User: The target is nucleoside-diphosphate kinase from unclassified Candidatus Micrarchaeota.

Target sequence: MEALVLSQKPAREERTLLFFKPDLAESGREPEAEKDLLKRLKALGLRVVKKAKAKPSRKTIEEHYAEHVGKLFYPELVNSVSEHEIALFVVEGTDAVKKCRKMMGATDPAKAAPNSFRARWATDKTRNAIHGSASVEDAERELRIWAPYLLGKRK

Starting minibinder: MLSAAEQIERYIDELRRMIERASSSEQAEDLRDALLFLEVLRNSGASDPELISFAREIIEEYQ

Predicted starting complex, target first:
Amino acid sequence: MEALVLSQKPAREERTLLFFKPDLAESGREPEAEKDLLKRLKALGLRVVKKAKAKPSRKTIEEHYAEHVGKLFYPELVNSVSEHEIALFVVEGTDAVKKCRKMMGATDPAKAAPNSFRARWATDKTRNAIHGSASVEDAERELRIWAPYLLGKRK
Amino acid sequence: MLSAAEQIERYIDELRRMIERASSSEQAEDLRDALLFLEVLRNSGASDPELISFAREIIEEYQ
């Protein structure tokens, strides 16, 4: 019995970070969009293991988008999210990163599959409703960055 | 004496045991939050002293 447990360590759970951007989170439609998101995740065999609402500090957004420091669009990108309400979701399950990215659809709604999240909820290429981590490595970095907001007891 | 990775595994095991015997939903939720973020560290191979300290504080609070 104990030998079987030791020889069958569970596979690593894959996790990703999603968040509704301010264009969706502040739209008045966030509760409906959350219901739709949860339904889509369940259909993919994924589950939300933590959710939180946040108004992230500028520092947090600067860390989140650190790869864009020095680019002309960076200040506007940071301003667009900093101190605005967003809705955070930690999603867990097999292939969570890839499945969520596919479910979200292309950044350009005109190219997004008709059933994708962005086809339903995005306004345009710029106000595209939702963030999802681009890779497993990005997801793990982002989860550490956002931990203070996800845990709710810090600050 | 223990490496950060070994300490993280120790805390994960402790948190799982404590969740099984948690006496309130608030206690269970705090324990599951600590477990979640230690699993993030374990899976990435990262060490984050603030997250490790958070988990230790939760363990000490509910022992």

Model: All structures and binding effects here are predictions, so experiments might show something different.

User: What does Glu39Ile do to the binder in round 1?

Model: Glu39, on binder helix 2, forms a salt bridge with target Arg15. Predicted affinity is lower than for the start. The variant has no reliable pose, but isoleucine cannot pair with a charge, which may explain the loss.

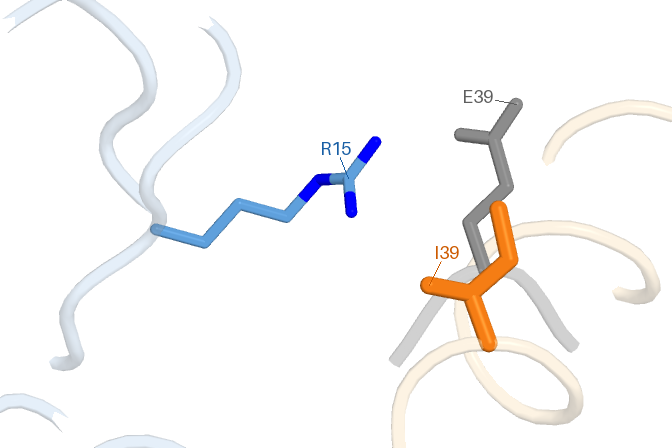
Glu39Ile beside target Arg15, with the old side chain gray, the new one orange and the target blue. Only one of the repeated predictions is pictured each time, with dashes for its possible hydrogen bonds; some don't hold up in repeat predictions, and the text doesn't count them.

User: Round 2 is Asp33Phe/Ser44Tyr/Phe54Val. How does it fare?

Model: Asp33 pairs with target Lys50, Ser44 hydrogen-bonds to target Arg144, and Phe54, on helix 3, rests against target Leu151. The calculation disfavors the trio. Its placement is uncertain, and no single mutation can be blamed.

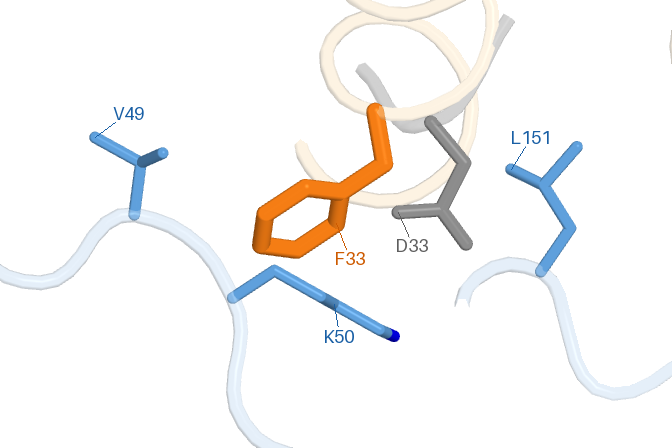
Asp33Phe near target Lys50 and Leu151.

User: And Leu36Glu/Phe37Met in round 3?

Model: Leu36 lies against target Arg15, while Phe37 covers target Leu143, Ala147, Leu150 and Leu151. The pair is expected to reduce affinity. Weaker nonpolar packing is plausible, though no dependable structure shows it.

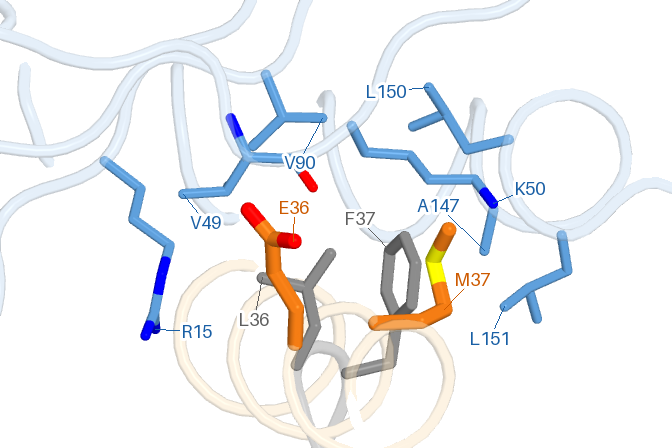
Leu36Glu/Phe37Met overlaid on the earlier pose, near target Arg15 and Leu151.

User: What about Asp30His/Asp48Glu in round 4?

Model: Asp30, on helix 2, grazes target Lys153, and Asp48, in a loop, grazes target Arg144. The change is predicted to be deleterious. The new pose is unclear, and such faint contacts do not explain the result.

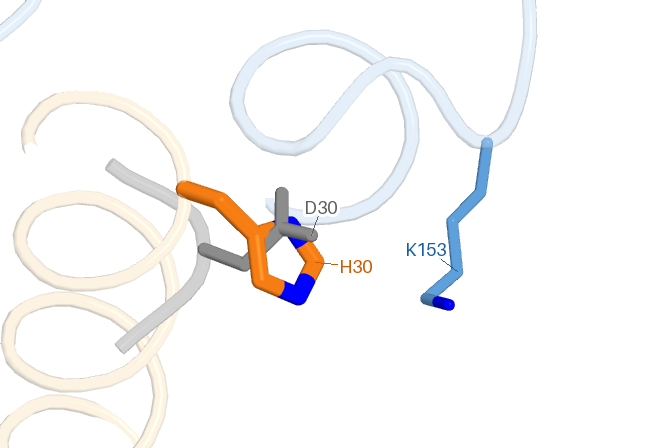
Asp30His beside target Lys153.

User: Round 5 tries Asp48Leu/Phe54Trp.

Model: Asp48 sits near target Arg144, and Phe54 touches target Leu151. Predicted affinity falls. Lost charge or added bulk could be responsible, but the binder cannot be placed with confidence.

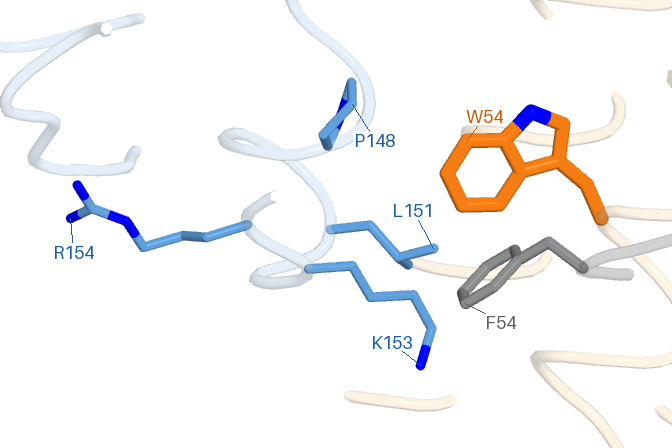
Phe54Trp near target Pro148, Leu151 and Arg154.

User: What follows from Leu36Gln/Glu50Pro in round 6?

Model: Leu36 contacts target Arg15, whereas Glu50, on helix 3, has no lasting target partner. This pair is predicted to be damaging. No clear pose emerges; glutamine may pack less well, or proline may disturb the helix.

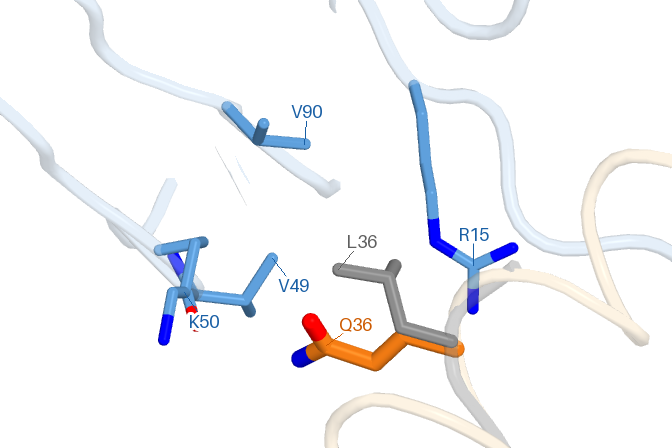
Leu36Gln superimposed on the earlier pose, near target Arg15, Lys50 and Val90.

User: Round 7 is Glu39Gln alone.

Model: This replaces the salt-bridge partner of target Arg15, and predicted affinity is lower. The geometry is uncertain, but glutamine is neutral and about the size of glutamate, suggesting that the charge matters.

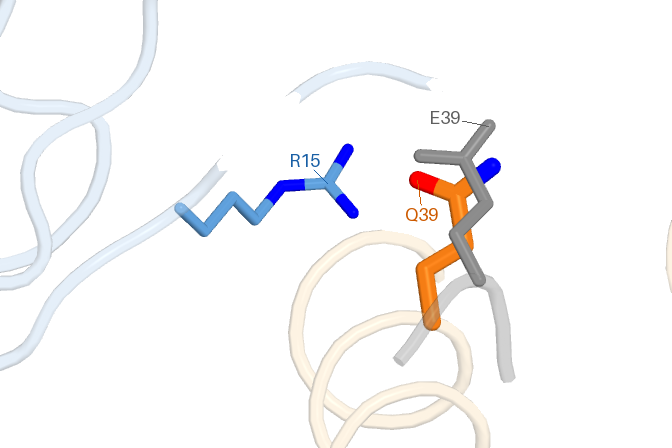
Glu39Gln overlaid on the earlier pose beside target Arg15.

User: How about Phe37Leu/Arg42Met in round 8?

Model: Phe37 covers the target's nonpolar patch around Leu151, and Arg42, also on helix 2, brushes target Arg12. The combination is disfavored by the calculation. Without a trustworthy pose, the cause stays open between the lost ring and the lost charge.

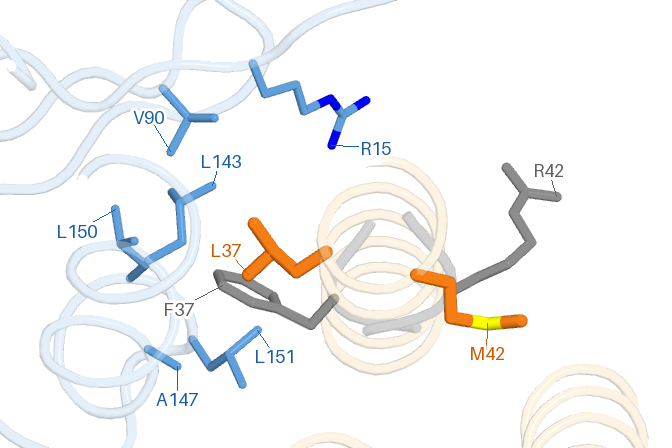
Phe37Leu/Arg42Met with target Arg15, Leu143 and Leu151.

User: And Ser44Glu/Ala46Leu in round 9?

Model: Ser44 touches target Glu140 and hydrogen-bonds to target Arg144, which the binder's loop residue Ala46 also contacts. These mutations are expected to reduce affinity. The arrangement is unresolved, though target Glu140 might repel the new glutamate.

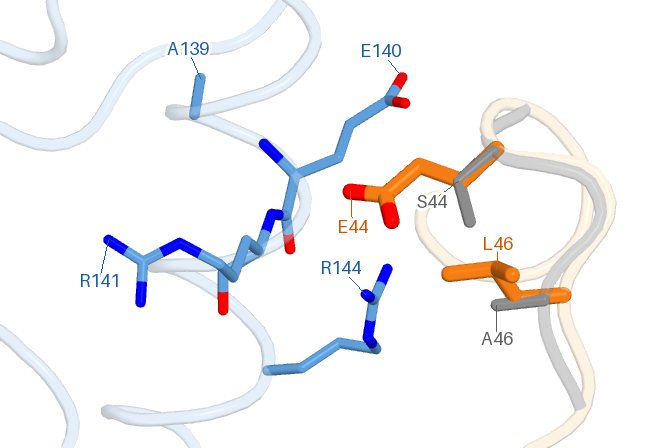
Ser44Glu/Ala46Leu superimposed on the earlier pose, near target Glu140 and Arg144.

User: Round 10 brings Arg42His/Ser44Glu.

Model: Arg42 only just reaches target Arg12, and Ser44 meets target Glu140 and Arg144. Predicted affinity drops, with no settled pose. Ser44Glu recurs from the previous round, which casts suspicion on it without isolating it.

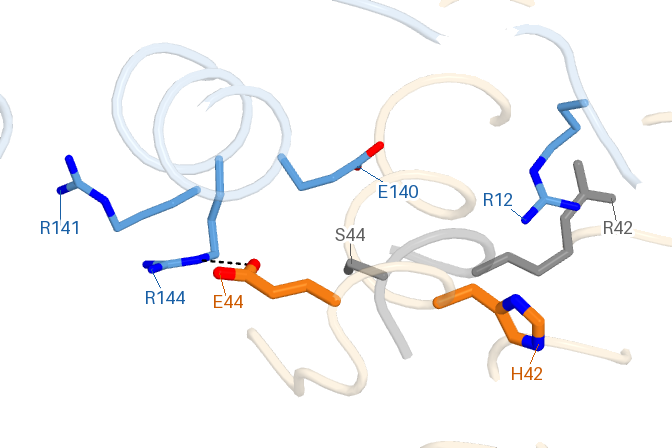
Arg42His/Ser44Glu near target Arg12, Glu140 and Arg144.

User: What does Glu50Leu do in round 11?

Model: Glu50 makes no consistent contact with the target. Leucine is predicted to be deleterious, so the start remains the running best. The variant's position is uncertain, and the contacts offer no explanation.

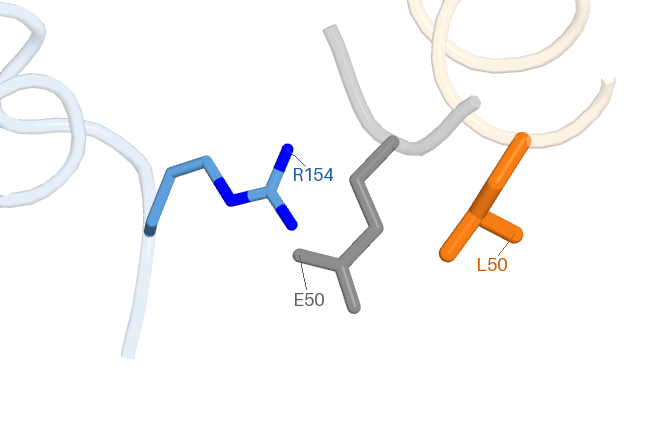
Glu50Leu overlaid on the earlier pose, with target Arg154.

User: Round 12 is Phe37Val/Asn43Arg.

Model: Phe37 spans the nonpolar patch, while Asn43, on helix 2, touches target Arg12 and hydrogen-bonds with it and the backbone of target Glu13. The pair is expected to enhance affinity and becomes the running best. Val37 retains only target Leu151, and Arg43 forms a salt bridge with target Glu140. Binder Leu36 gains target Lys50 and binder Val40 gains target Arg144, while binder Leu41 and Ser44 lose their packing against target Arg144 and Glu140, respectively. The new charge pair may help reseat the helix, but neither mutation is tested alone.

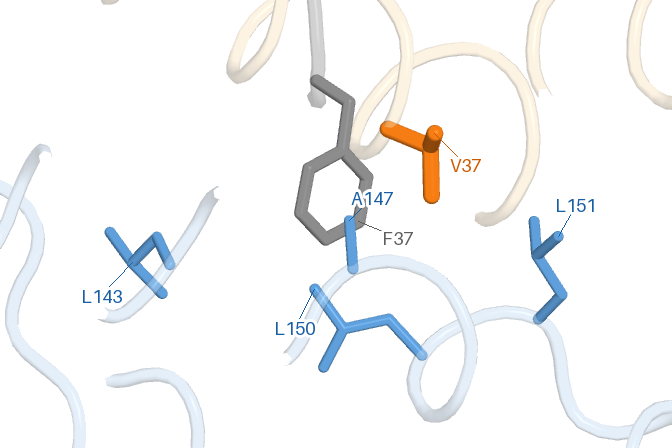
Phe37Val facing target Leu143, Ala147, Leu150 and Leu151.

User: What about Ala34Pro/Glu39Leu in round 13?

Model: Ala34 has no stable target contact, and Glu39 lies against target Arg15, pairing with its charge. Predicted affinity is far lower than for the running best. No reliable pose results, perhaps because the salt bridge is gone and proline distorts helix 2.

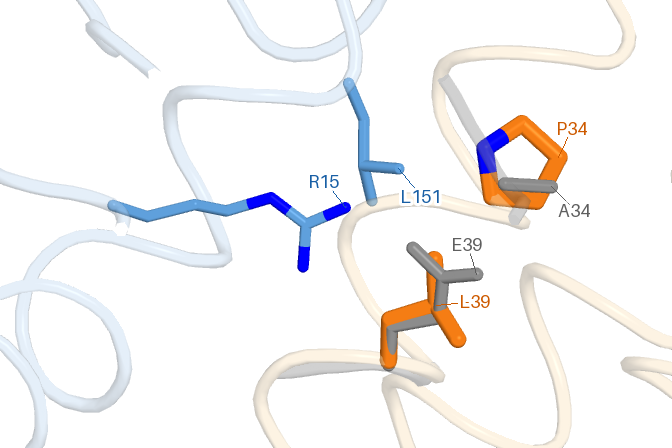
Ala34Pro/Glu39Leu superimposed on the earlier pose, with target Arg15 and Leu151.

User: And Val40Ile in round 14?

Model: Val40, on helix 2, nestles against target Leu143 and Arg144. Isoleucine is predicted to be beneficial and is carried forward. It keeps both partners, and its extra carbon probably fills the space better. On binder helix 3, Ile58 now touches target Arg154, and Glu61 forms a salt bridge with that arginine.

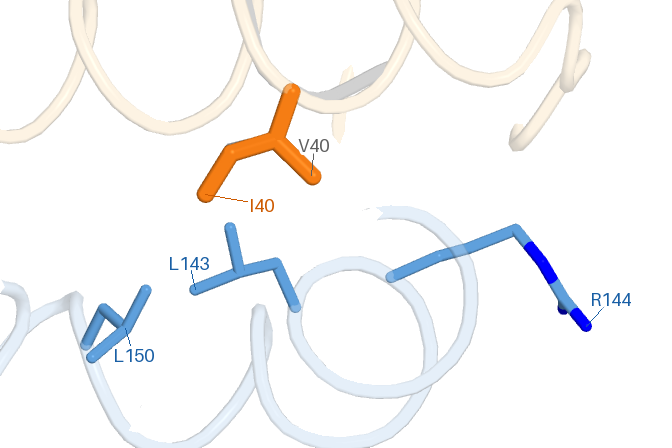
Val40Ile near target Leu143, Arg144 and Leu150.

User: Round 15 tries Leu41Tyr/Phe54Tyr.

Model: Leu41, on helix 2, now lacks a steady partner, and Phe54 contacts target Leu151 and Lys155. The calculation disfavors the pair. Binder Tyr41 and Leu51 reach target Ala147, and Tyr54 keeps target Leu151, but binder Ile58 and Glu61 lose target Arg154. The added bulk may shift helix 3.

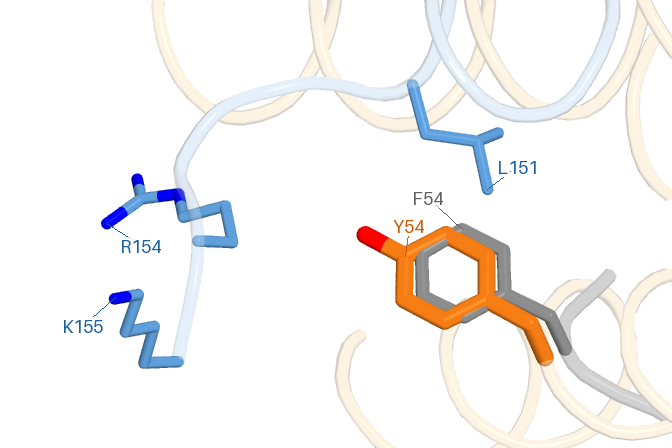
Phe54Tyr beside target Leu151, Arg154 and Lys155.

User: How does Glu39Trp/Ile58Trp fare in round 16?

Model: Glu39 pairs with target Arg15, and Ile58 leans on target Arg154. The change is predicted to be severely damaging. There is no dependable pose, but the result fits the other losses of the charge at position 39, and the large rings may add crowding.

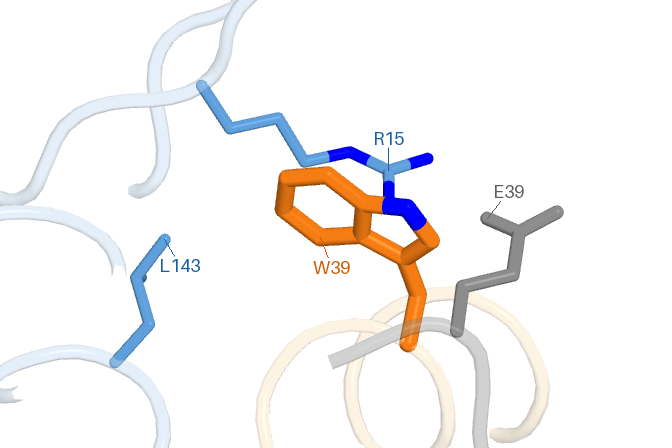
Glu39Trp overlaid on the earlier pose, near target Arg15 and Leu143.

User: Round 17 is Asp30Ile/Glu61Ser.

Model: In the running best, both acids form salt bridges with target Arg154. Replacing them is predicted to be advantageous, and this variant takes over. Neither new residue holds a steady target contact. Binder Ile58 also leaves target Arg154, and binder Glu29 loses a salt bridge with target Lys50, so the contacts do not explain the gain.

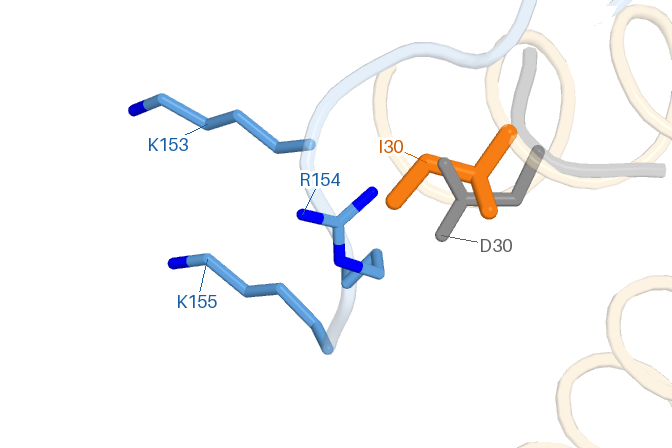
Asp30Ile near target Lys153, Arg154 and Lys155.

User: What happens with Ala34Tyr/Arg43Met/Ser44Asp in round 18?

Model: Ala34 skims target Leu151, Arg43 pairs with target Glu140 despite lying near the positive target Arg12, and Ser44 touches target Arg144. The trio is expected to reduce affinity sharply. Tyr34 meets target Leu151, Met43 touches target Arg12 and Glu140, and Asp44 has no stable partner. Binder Ala46, Leu51 and Phe54 lose target Arg144, Pro148 and Leu151, respectively. Removing the salt bridge while adding an acid near target Glu140 is a plausible cause.

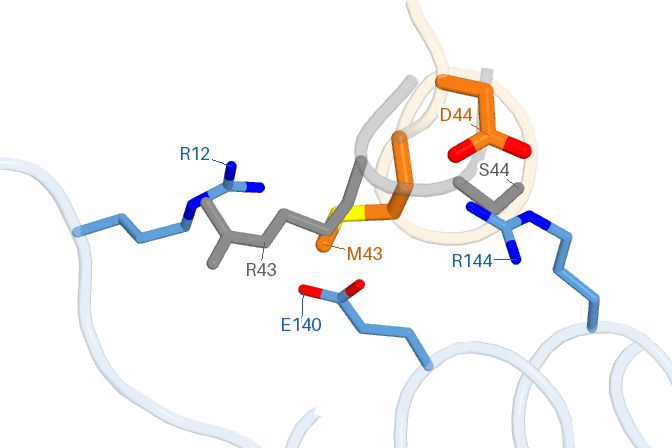
Arg43Met/Ser44Asp with target Arg12, Glu140 and Arg144.

User: And Phe54Tyr/Ile58Ala/Ser61Glu in round 19?

Model: Phe54 rests on target Leu151, while Ile58 and Ser61 have no lasting target contacts. Predicted affinity is higher, making this the running best. Tyr54 lies against target Leu151 and Arg154 and hydrogen-bonds to the backbone of target Gly152. Ala58 grazes target Arg154, and the restored Glu61 pairs with it. Binder Glu29, Ile30 and Asp33 gain target Lys50, Arg154 and Leu151, respectively. Since Tyr54 also appears in the disfavored round 15, its value may depend on its neighbors, with the small Ala58 perhaps making room for target Arg154.

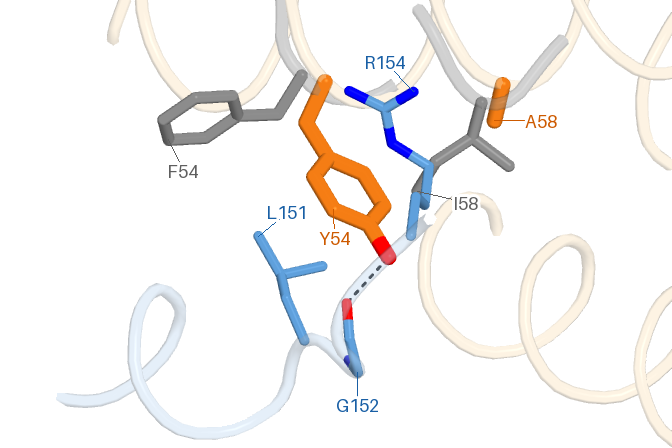
Phe54Tyr/Ile58Ala beside target Leu151, Gly152 and Arg154.

User: Which design is best overall?

Model: The round 19 design, whose predicted affinity is far higher than the start's and whose interface is modelled with confidence. It carries Asp30Ile/Phe37Val/Val40Ile/Asn43Arg/Phe54Tyr/Ile58Ala.

Final sequence: MLSAAEQIERYIDELRRMIERASSSEQAEILRDALLVLEILRRSGASDPELISYAREAIEEYQ

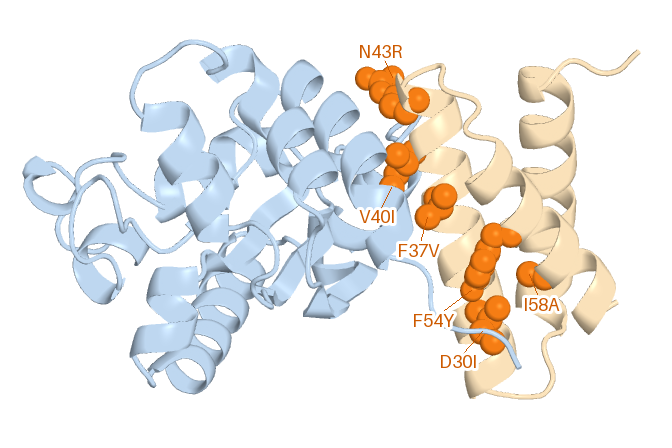
The final complex, with the target pale blue, the binder pale orange and side chains that differ from the start as orange spheres.

User: What does this target want from a binder?

Model: The predictions favor a nonpolar center ringed by complementary charges. On binder helix 2, aliphatic side chains form that center: Leu36 against target Arg15, Lys50 and Val90, Val37 against target Ala147 and Leu151, and Ile40 against target Leu143 and Arg144. Of the retained mutations, only Val40Ile shows its predicted benefit in isolation.

Around them, the favored design places binder Glu39 at target Arg15, binder Arg43 at target Glu140, binder Glu29 and Asp33 at target Lys50, and binder Asp48 at target Arg144. On helix 3, Tyr54 covers target Leu151, accompanied by a small residue at 58. Binder Glu57 and Glu61 pair with target Arg154, though round 17 suggests that bridges there can be dispensable.

The calculations argue most clearly against removing the acid at binder position 39. Acids at 44, polar replacements at 36 and prolines in the helices also look unfavorable, although that evidence comes only from combined mutations.